# Interface chemistry of an antibody Fv against a Rhodoblastus protein

The target is a polyhydroxyalkanoic acid system family protein from Rhodoblastus, or possibly one domain of it. Its site combines hydrophobic surfaces on helices, strands and loops with several positively charged lysines.

Target sequence: MGQIVSVDVKHSLGAEEAKRRVQAGIEAMKEKYGEQLSVLQVDWSDMHADVVVGAMGHSLKGAFDFLPDCVRVSLELPWILAMIADKAKSLIAHKTENMLLLPPPPKA

Starting Fv: VH: QVQLVQSGAEVKKPGSSVKVSCKASGYTEFTIDSHWVRQAPGQGLEWIGYIDLIKGKTEYNQKFKDKATITADESTNTAYMELSSLRSEDTAVYYCARQALLPFYWGQGTLVTVSS VL: DIQMTQSPSTLSASVGDRVTITCSASSSVNGVHWYQQKPGKAPKLLIYTTSNLQSGVPARFSGSGSGTEFTLTISSLQPDDFATYYCHQFTSTPWTFGQGTKVEVK

In silico complex, binder last:
Amino acid sequence: MGQIVSVDVKHSLGAEEAKRRVQAGIEAMKEKYGEQLSVLQVDWSDMHADVVVGAMGHSLKGAFDFLPDCVRVSLELPWILAMIADKAKSLIAHKTENMLLLPPPPKA
Amino acid sequence: QVQLVQSGAEVKKPGSSVKVSCKASGYTEFTIDSHWVRQAPGQGLEWIGYIDLIKGKTEYNQKFKDKATITADESTNTAYMELSSLRSEDTAVYYCARQALLPFYWGQGTLVTVSS
Amino acid sequence: DIQMTQSPSTLSASVGDRVTITCSASSSVNGVHWYQQKPGKAPKLLIYTTSNLQSGVPARFSGSGSGTEFTLTISSLQPDDFATYYCHQFTSTPWTFGQGTKVEVK
């Protein structure tokens, strides 16, 4: 009972590098916030990730699709938050852009 | 959970300025807007304005557009409000509040007293 | 600007009473938030977007309404509920609040 909001975050990194940077960003976020009320849950597959983000008893479902020239980010927004859909799009775009701009961490 | 901690009470003379800070901690990754609200002694709540934390855009209640300046520092998760040309009628408790994707969080308030 | 008018301004009640506070908007709004405020403290969110109970808020609080008329109800008033209550519209800027309803002991 909600709507899907989606945004394409453009890049010139290629899909594999984009995925690696988003993975690193998500792992950093999980370490920073993993002890709080809710934790990030991420299910990775080839060029796709399903994400659950929660805090204070609320949870939101999202997804990443890693394409050669963009990362497609989507969020399932409960209908009671429909009035902030544009701000939610801006938020997920901003977070994804920041992940793609950061230098990748060492692999090992 | 987001926690907002504001700077301490201030006593100011008419004509001076004050800058109130509002530091956010906890799960702040999904906060969107930072708002300021005041409450004069014995009065209700009055919205001053906000800053969009994503885009940096500000908007002010017309009553306060020449009085208040709202800024934010993303690196410290801190919003600021500066009040200029203070007068006795600016005496109030000033609250910061943050809109997240879900509910609205409030700081503890900062009493600003303007007296000769 | 959208004016928010609460009724009543002051309400005397006893523990156990059903308390109803109304909030009337000068033009249609998408919903209201309801806050409780005790002296010397920041407003506490009770109900968001008209009818959604904030986490940690007792189930005796409920909200309803649409368009221009909104209601906060306390089904059985408790000693902790003596406070001032505000409604808040967020449909358009400037965001505006009702003038407050003080619930005091009879």

Residues are numbered sequentially along each chain, not by an antibody scheme. All structures are computational predictions, and all outcomes are calculated from their interfaces rather than measured.

## The heavy-chain loops

Trial 1 makes heavy-chain T31D in CDR-H1, where threonine only grazes target L91. Predicted binding is stronger, and the edit enters the running best. Aspartate also just brushes that leucine, so contacts do not explain the gain, though its negative charge may suit the site's lysines.

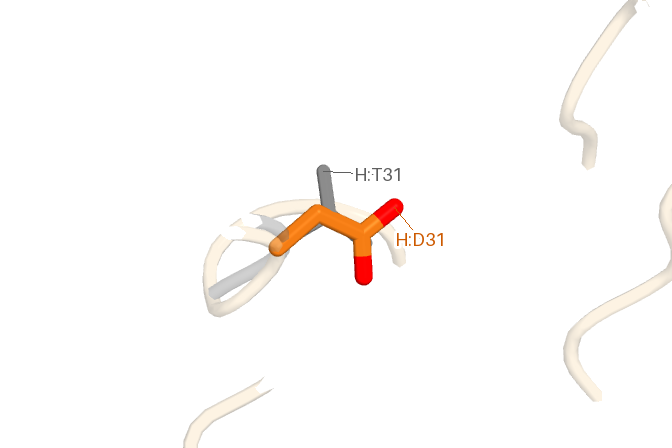
Heavy-chain T31D, with the old side chain gray and the new one orange; target residues, blue in close-ups, are too distant to appear here. Each close-up shows one of several predicted models, with close polar atoms joined by dashes; only those that persist from model to model count as bonds in the text.

Trial 2 applies heavy-chain Y27A/F30L/I32A/L102I. Y27 lies against target Y33 and L37 and has a backbone hydrogen bond with target Q36. F30 meets target V53, L60 and L91, I32 meets target K87, and L102 meets target A55 and H58. Predicted binding is far weaker, and no reliable complex emerges. Lost hydrophobic bulk is a plausible cause, but no single edit can be blamed.

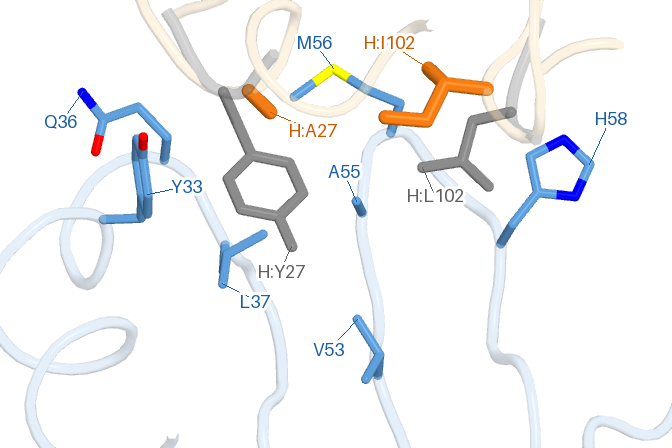
Heavy-chain Y27A/L102I with target Y33, Q36, L37, A55 and H58.

Trial 3 introduces heavy-chain D33Q/I54Q/K55Q/L101M. D33 forms a salt bridge with target K87, and I54 rests on target S90, L91 and H94. K55 skims target S90, while L101 contacts target L60, A88 and L91. The set weakens predicted binding sharply, leaving the Fv without a dependable placement. Removing the salt bridge may contribute, although its effect is not isolated.

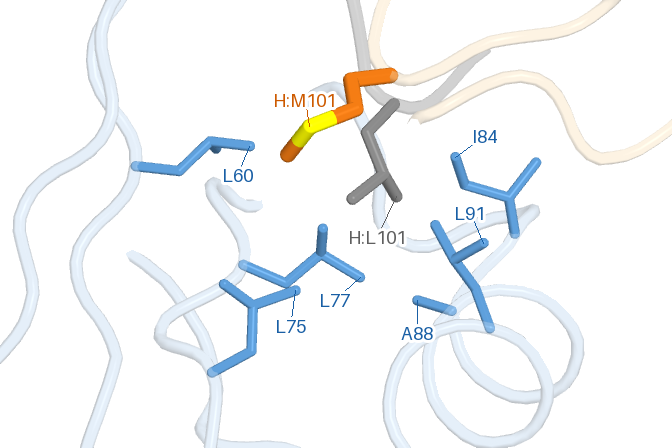
Heavy-chain L101M with target L60, I84, A88 and L91.

Trial 4 makes heavy-chain I32Y, replacing a CDR-H1 residue that leans on target K87. Predicted binding strengthens, and the tyrosine is carried forward. It keeps that contact and reaches target I84, while heavy-chain P103 gains contact with target H58. The broad ring probably spans the target's isoleucine and the hydrocarbon stem of its lysine.

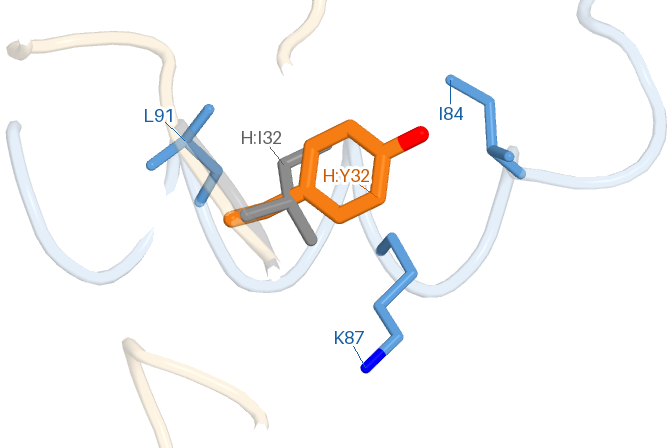
Heavy-chain I32Y with target I84, K87 and L91.

In trial 5, heavy-chain F30I replaces the CDR-H1 ring seated against target V53, L60 and L91. The result is much weaker predicted binding. Isoleucine only skims target L37 and L91, and heavy-chain L102 loses target L60. A shorter, branched side chain apparently cannot fill this hydrophobic space.

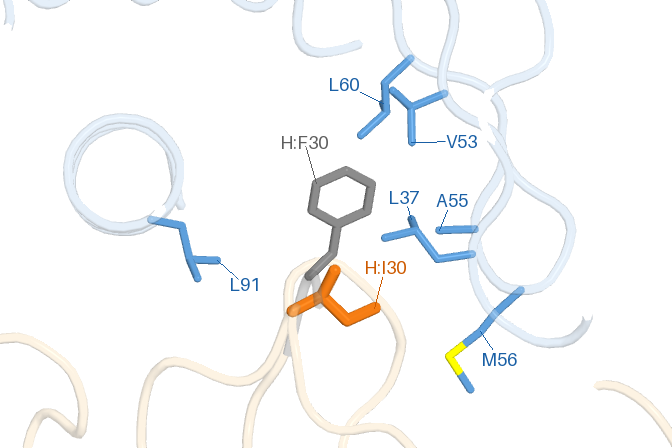
Heavy-chain F30I with target L37, V53, L60 and L91.

## The light-chain edge and the hydrophobic center

Trial 6 tests light-chain T49N in CDR-L2, where threonine sits against target I80 in the running best. Predicted binding is weaker. Asparagine makes only glancing contact with target W79 and M83, suggesting that a polar amide suits this nonpolar edge less than threonine's methyl group does.

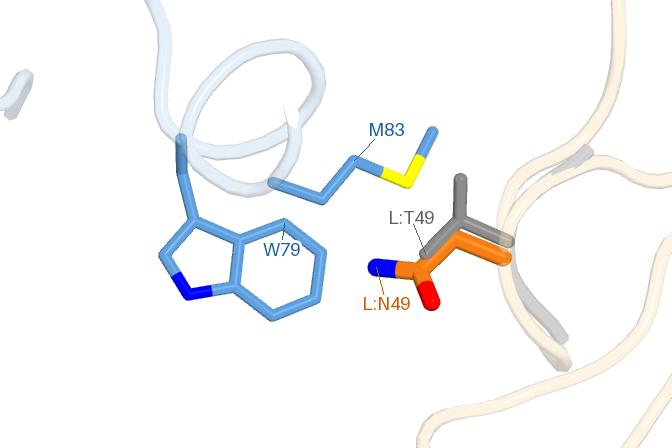
Light-chain T49N with target W79 and M83.

Trial 7 combines heavy-chain I54M/L101F with light-chain N30L/Q54T. Heavy-chain I54 touches target L91 and H94, and L101 touches target L60, A88 and L91. Light-chain N30 meets target M83, and Q54 grazes target H58. Together the edits weaken predicted binding. The methionine adds target S90, the phenylalanine adds target I84, the leucine keeps target M83, and the threonine has no stable partner. Heavy-chain V2 and L102 lose target M56 and L60, respectively, so the added bulk may disturb neighboring packing.

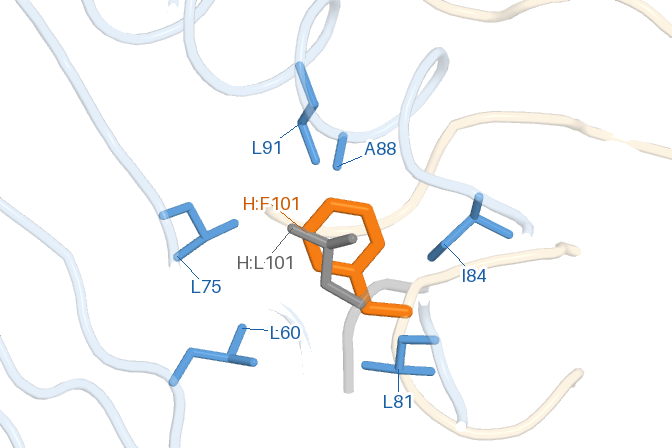
Heavy-chain L101F with target L60, I84, A88 and L91.

Trial 8 makes heavy-chain Y32E, exchanging the ring on target I84 and K87 for an acid. Predicted binding comes out weaker. Glutamate holds no lasting contact, and the Fv shifts, bringing heavy-chain D31 onto target L91 and H94 but costing heavy-chain Y27 its hold on target Q36 and L37. Despite the nearby lysine, this position seems to need packing surface more than charge.

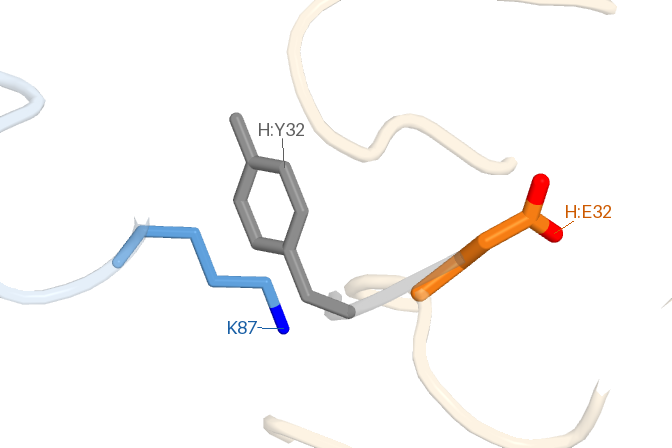
Heavy-chain Y32E with target K87.

Trial 9 applies heavy-chain G26A/D31T/D33G/L101Y. G26 lightly touches target Y33 and Q36, and D31 brushes target L91. D33 pairs with target K87, and L101 sits among target L60, A88 and L91. Predicted binding is far weaker, with no trustworthy arrangement of the complex. The loss of two negative charges, a bulky polar ring in a hydrophobic patch, or both could be responsible.

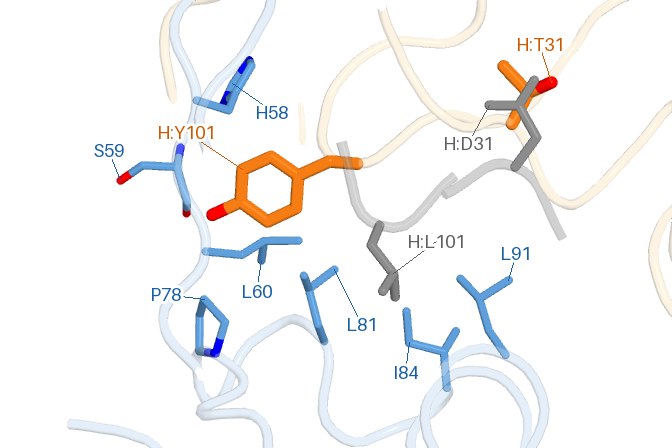
Heavy-chain D31T/L101Y with target H58, L60, L81, I84 and L91.

Trial 10 tests heavy-chain L101M alone, at the CDR-H3 contact with target L60, A88 and L91. This weakens predicted binding. Methionine retains those partners and adds target L75 and I84, but heavy-chain V2 and P103 lose target M56 and H58, respectively. Its longer reach may come at the expense of the surrounding fit.

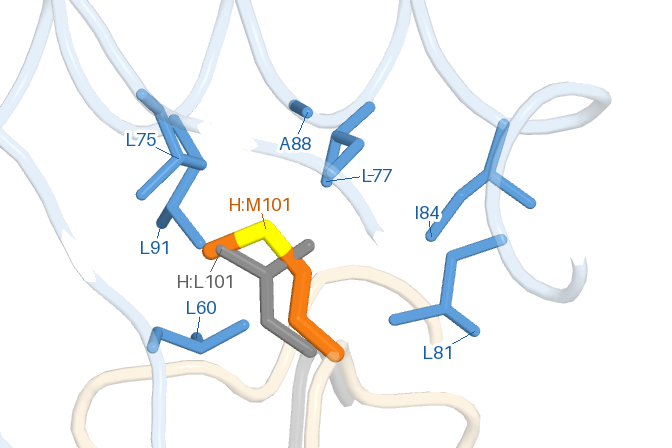
Heavy-chain L101M with target L60, L75, I84, A88 and L91.

In trial 11, light-chain F90W enlarges the CDR-L3 ring resting on target M83. Predicted binding is essentially unchanged, and the running best stands. Tryptophan also reaches target I84, a gain possibly offset by lost packing between heavy-chain D33 and target K87.

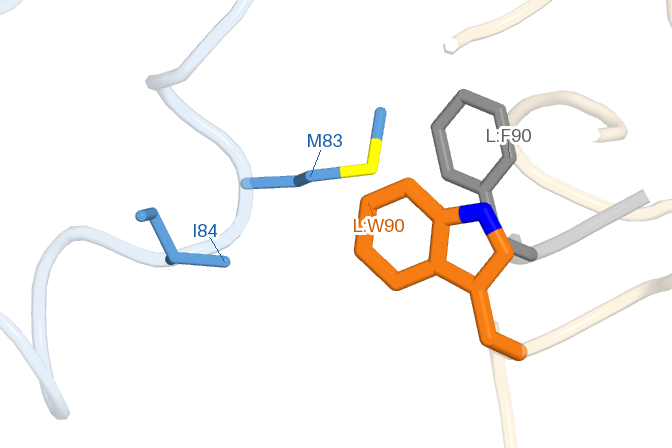
Light-chain F90W with target M83 and I84.

## Around the target's lysines

Trial 12 joins heavy-chain G26W/D33Y to light-chain N30V/Q54Y. Heavy-chain G26 grazes target Y33 and Q36, and D33 pairs with target K87. Light-chain N30 contacts target M83, and Q54 skims target H58. Predicted binding becomes much weaker, and the Fv cannot be placed with confidence. Losing the salt bridge or crowding the former glycine position could explain this, but the effects are inseparable.

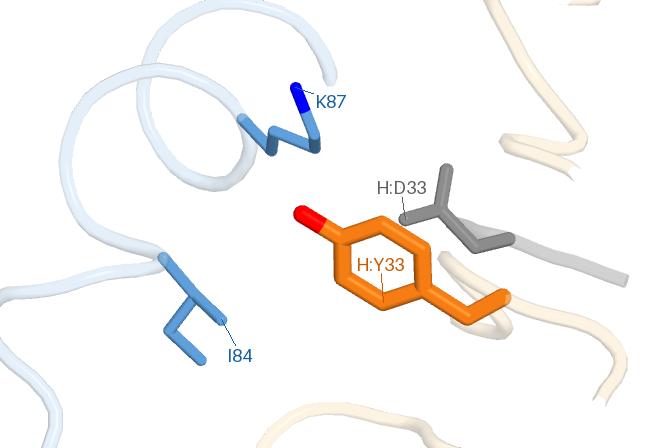
Heavy-chain D33Y with target I84 and K87.

Trial 13 makes heavy-chain Y32M, again replacing the ring on target I84 and K87. Weaker predicted binding follows. Methionine touches target K87 and L91 but misses I84. Of the residues tried here, only tyrosine engages target I84, which may account for its advantage.

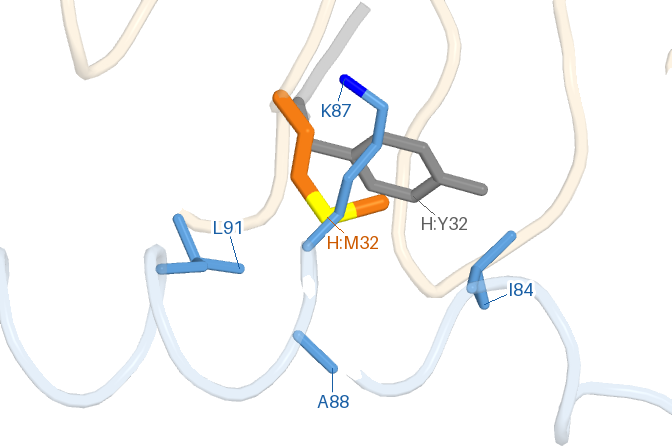
Heavy-chain Y32M with target I84, K87, A88 and L91.

Trial 14 introduces heavy-chain D52R in CDR-H2, where aspartate forms another salt bridge with target K87. Predicted binding is far weaker. No credible pose results, probably because arginine turns an attraction into a repulsion.

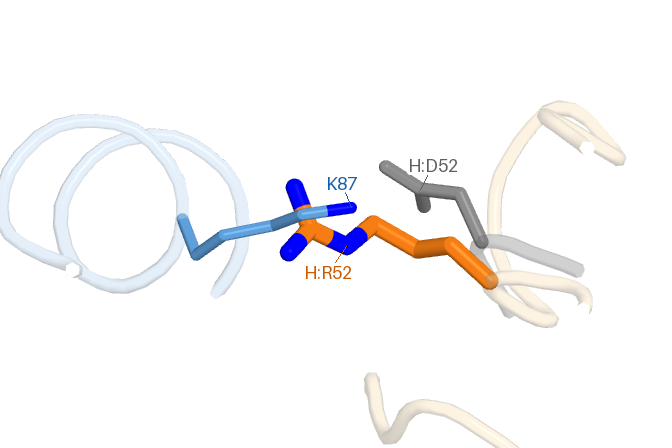
Heavy-chain D52R with target K87.

Trial 15 makes heavy-chain E29K in CDR-H1. The glutamate lies against target Y33 and K95, with a hydrogen bond to the former and both a salt bridge and a backbone hydrogen bond to the latter. The edit greatly weakens predicted binding and leaves the pose uncertain. Lysine likely breaks this network and repels target K95.

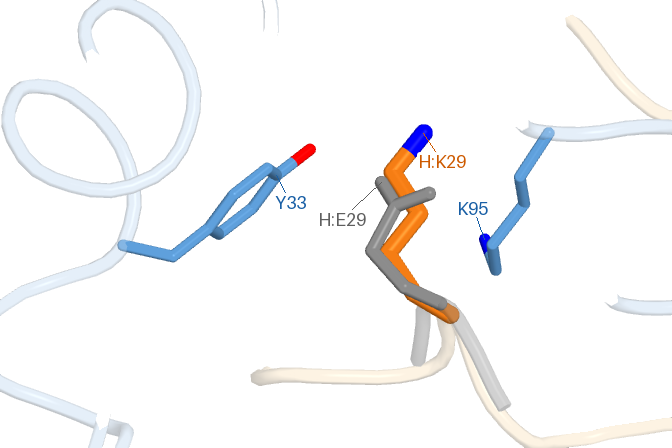
Heavy-chain E29K with target Y33 and K95.

## Around the target's loop methionines

Trial 16 combines heavy-chain P103L with light-chain G31R/F90W/T91L. Heavy-chain P103, in CDR-H3, touches target M56 and H58. Light-chain F90 meets target M83, while light-chain G31 and T91 have no consistent contacts. Predicted binding is far stronger, and all four edits enter the running best.

Heavy-chain L103 keeps target M56. Light-chain R31 now lies against target M83, light-chain W90 covers target M83 and I84, and light-chain L91 brushes target M83. The Fv shifts: heavy-chain Y27 trades its backbone hydrogen bond with target Q36 for hydrogen bonds to target S38, and heavy-chain V2 and F30 lose target M56 and L60, respectively. Fuller enclosure of target M83 and the new seating may explain the gain. No edit earns individual credit, and F90W alone makes little difference.

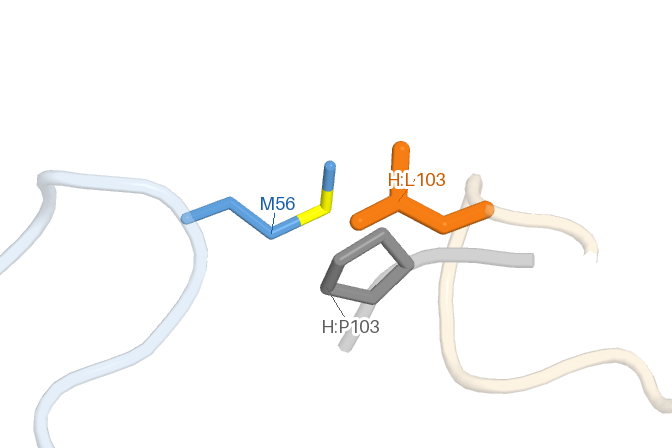
Heavy-chain P103L with target M56.

## The whole interface

The best design overall carries heavy-chain T31D/I32Y/P103L and light-chain G31R/F90W/T91L. Its predicted binding is far stronger than that of the starting Fv, and its interface is modelled with confidence.

Final Fv: VH: QVQLVQSGAEVKKPGSSVKVSCKASGYTEFDYDSHWVRQAPGQGLEWIGYIDLIKGKTEYNQKFKDKATITADESTNTAYMELSSLRSEDTAVYYCARQALLLFYWGQGTLVTVSS VL: DIQMTQSPSTLSASVGDRVTITCSASSSVNRVHWYQQKPGKAPKLLIYTTSNLQSGVPARFSGSGSGTEFTLTISSLQPDDFATYYCHQWLSTPWTFGQGTKVEVK

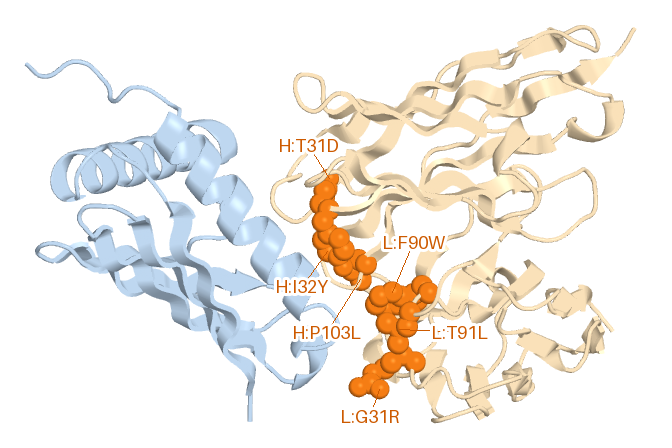
The final complex, with the target pale blue, the binder pale orange and side chains that differ from the start as orange spheres.

The predictions favor acids facing the target's lysines: heavy-chain E29 at target K95, and heavy-chain D52 and probably D33 at target K87. Aspartate also helps at heavy-chain position 31. Aromatic rings are preferred at heavy-chain F30, beside target V53, and heavy-chain Y32, across target I84 and K87. Heavy-chain Y27 supplies packing and hydrogen bonds, though it is never tested alone.

In the favored pose, leucines at heavy-chain positions 101 to 103 cover the target's hydrophobic loop residues, while the large side chains of light-chain R31 and W90 flank target M83. The predictions argue against reversing the charge at heavy-chain 29 or 52, removing the rings at heavy-chain 30 or 32, lengthening heavy-chain L101, or placing asparagine at light-chain 49.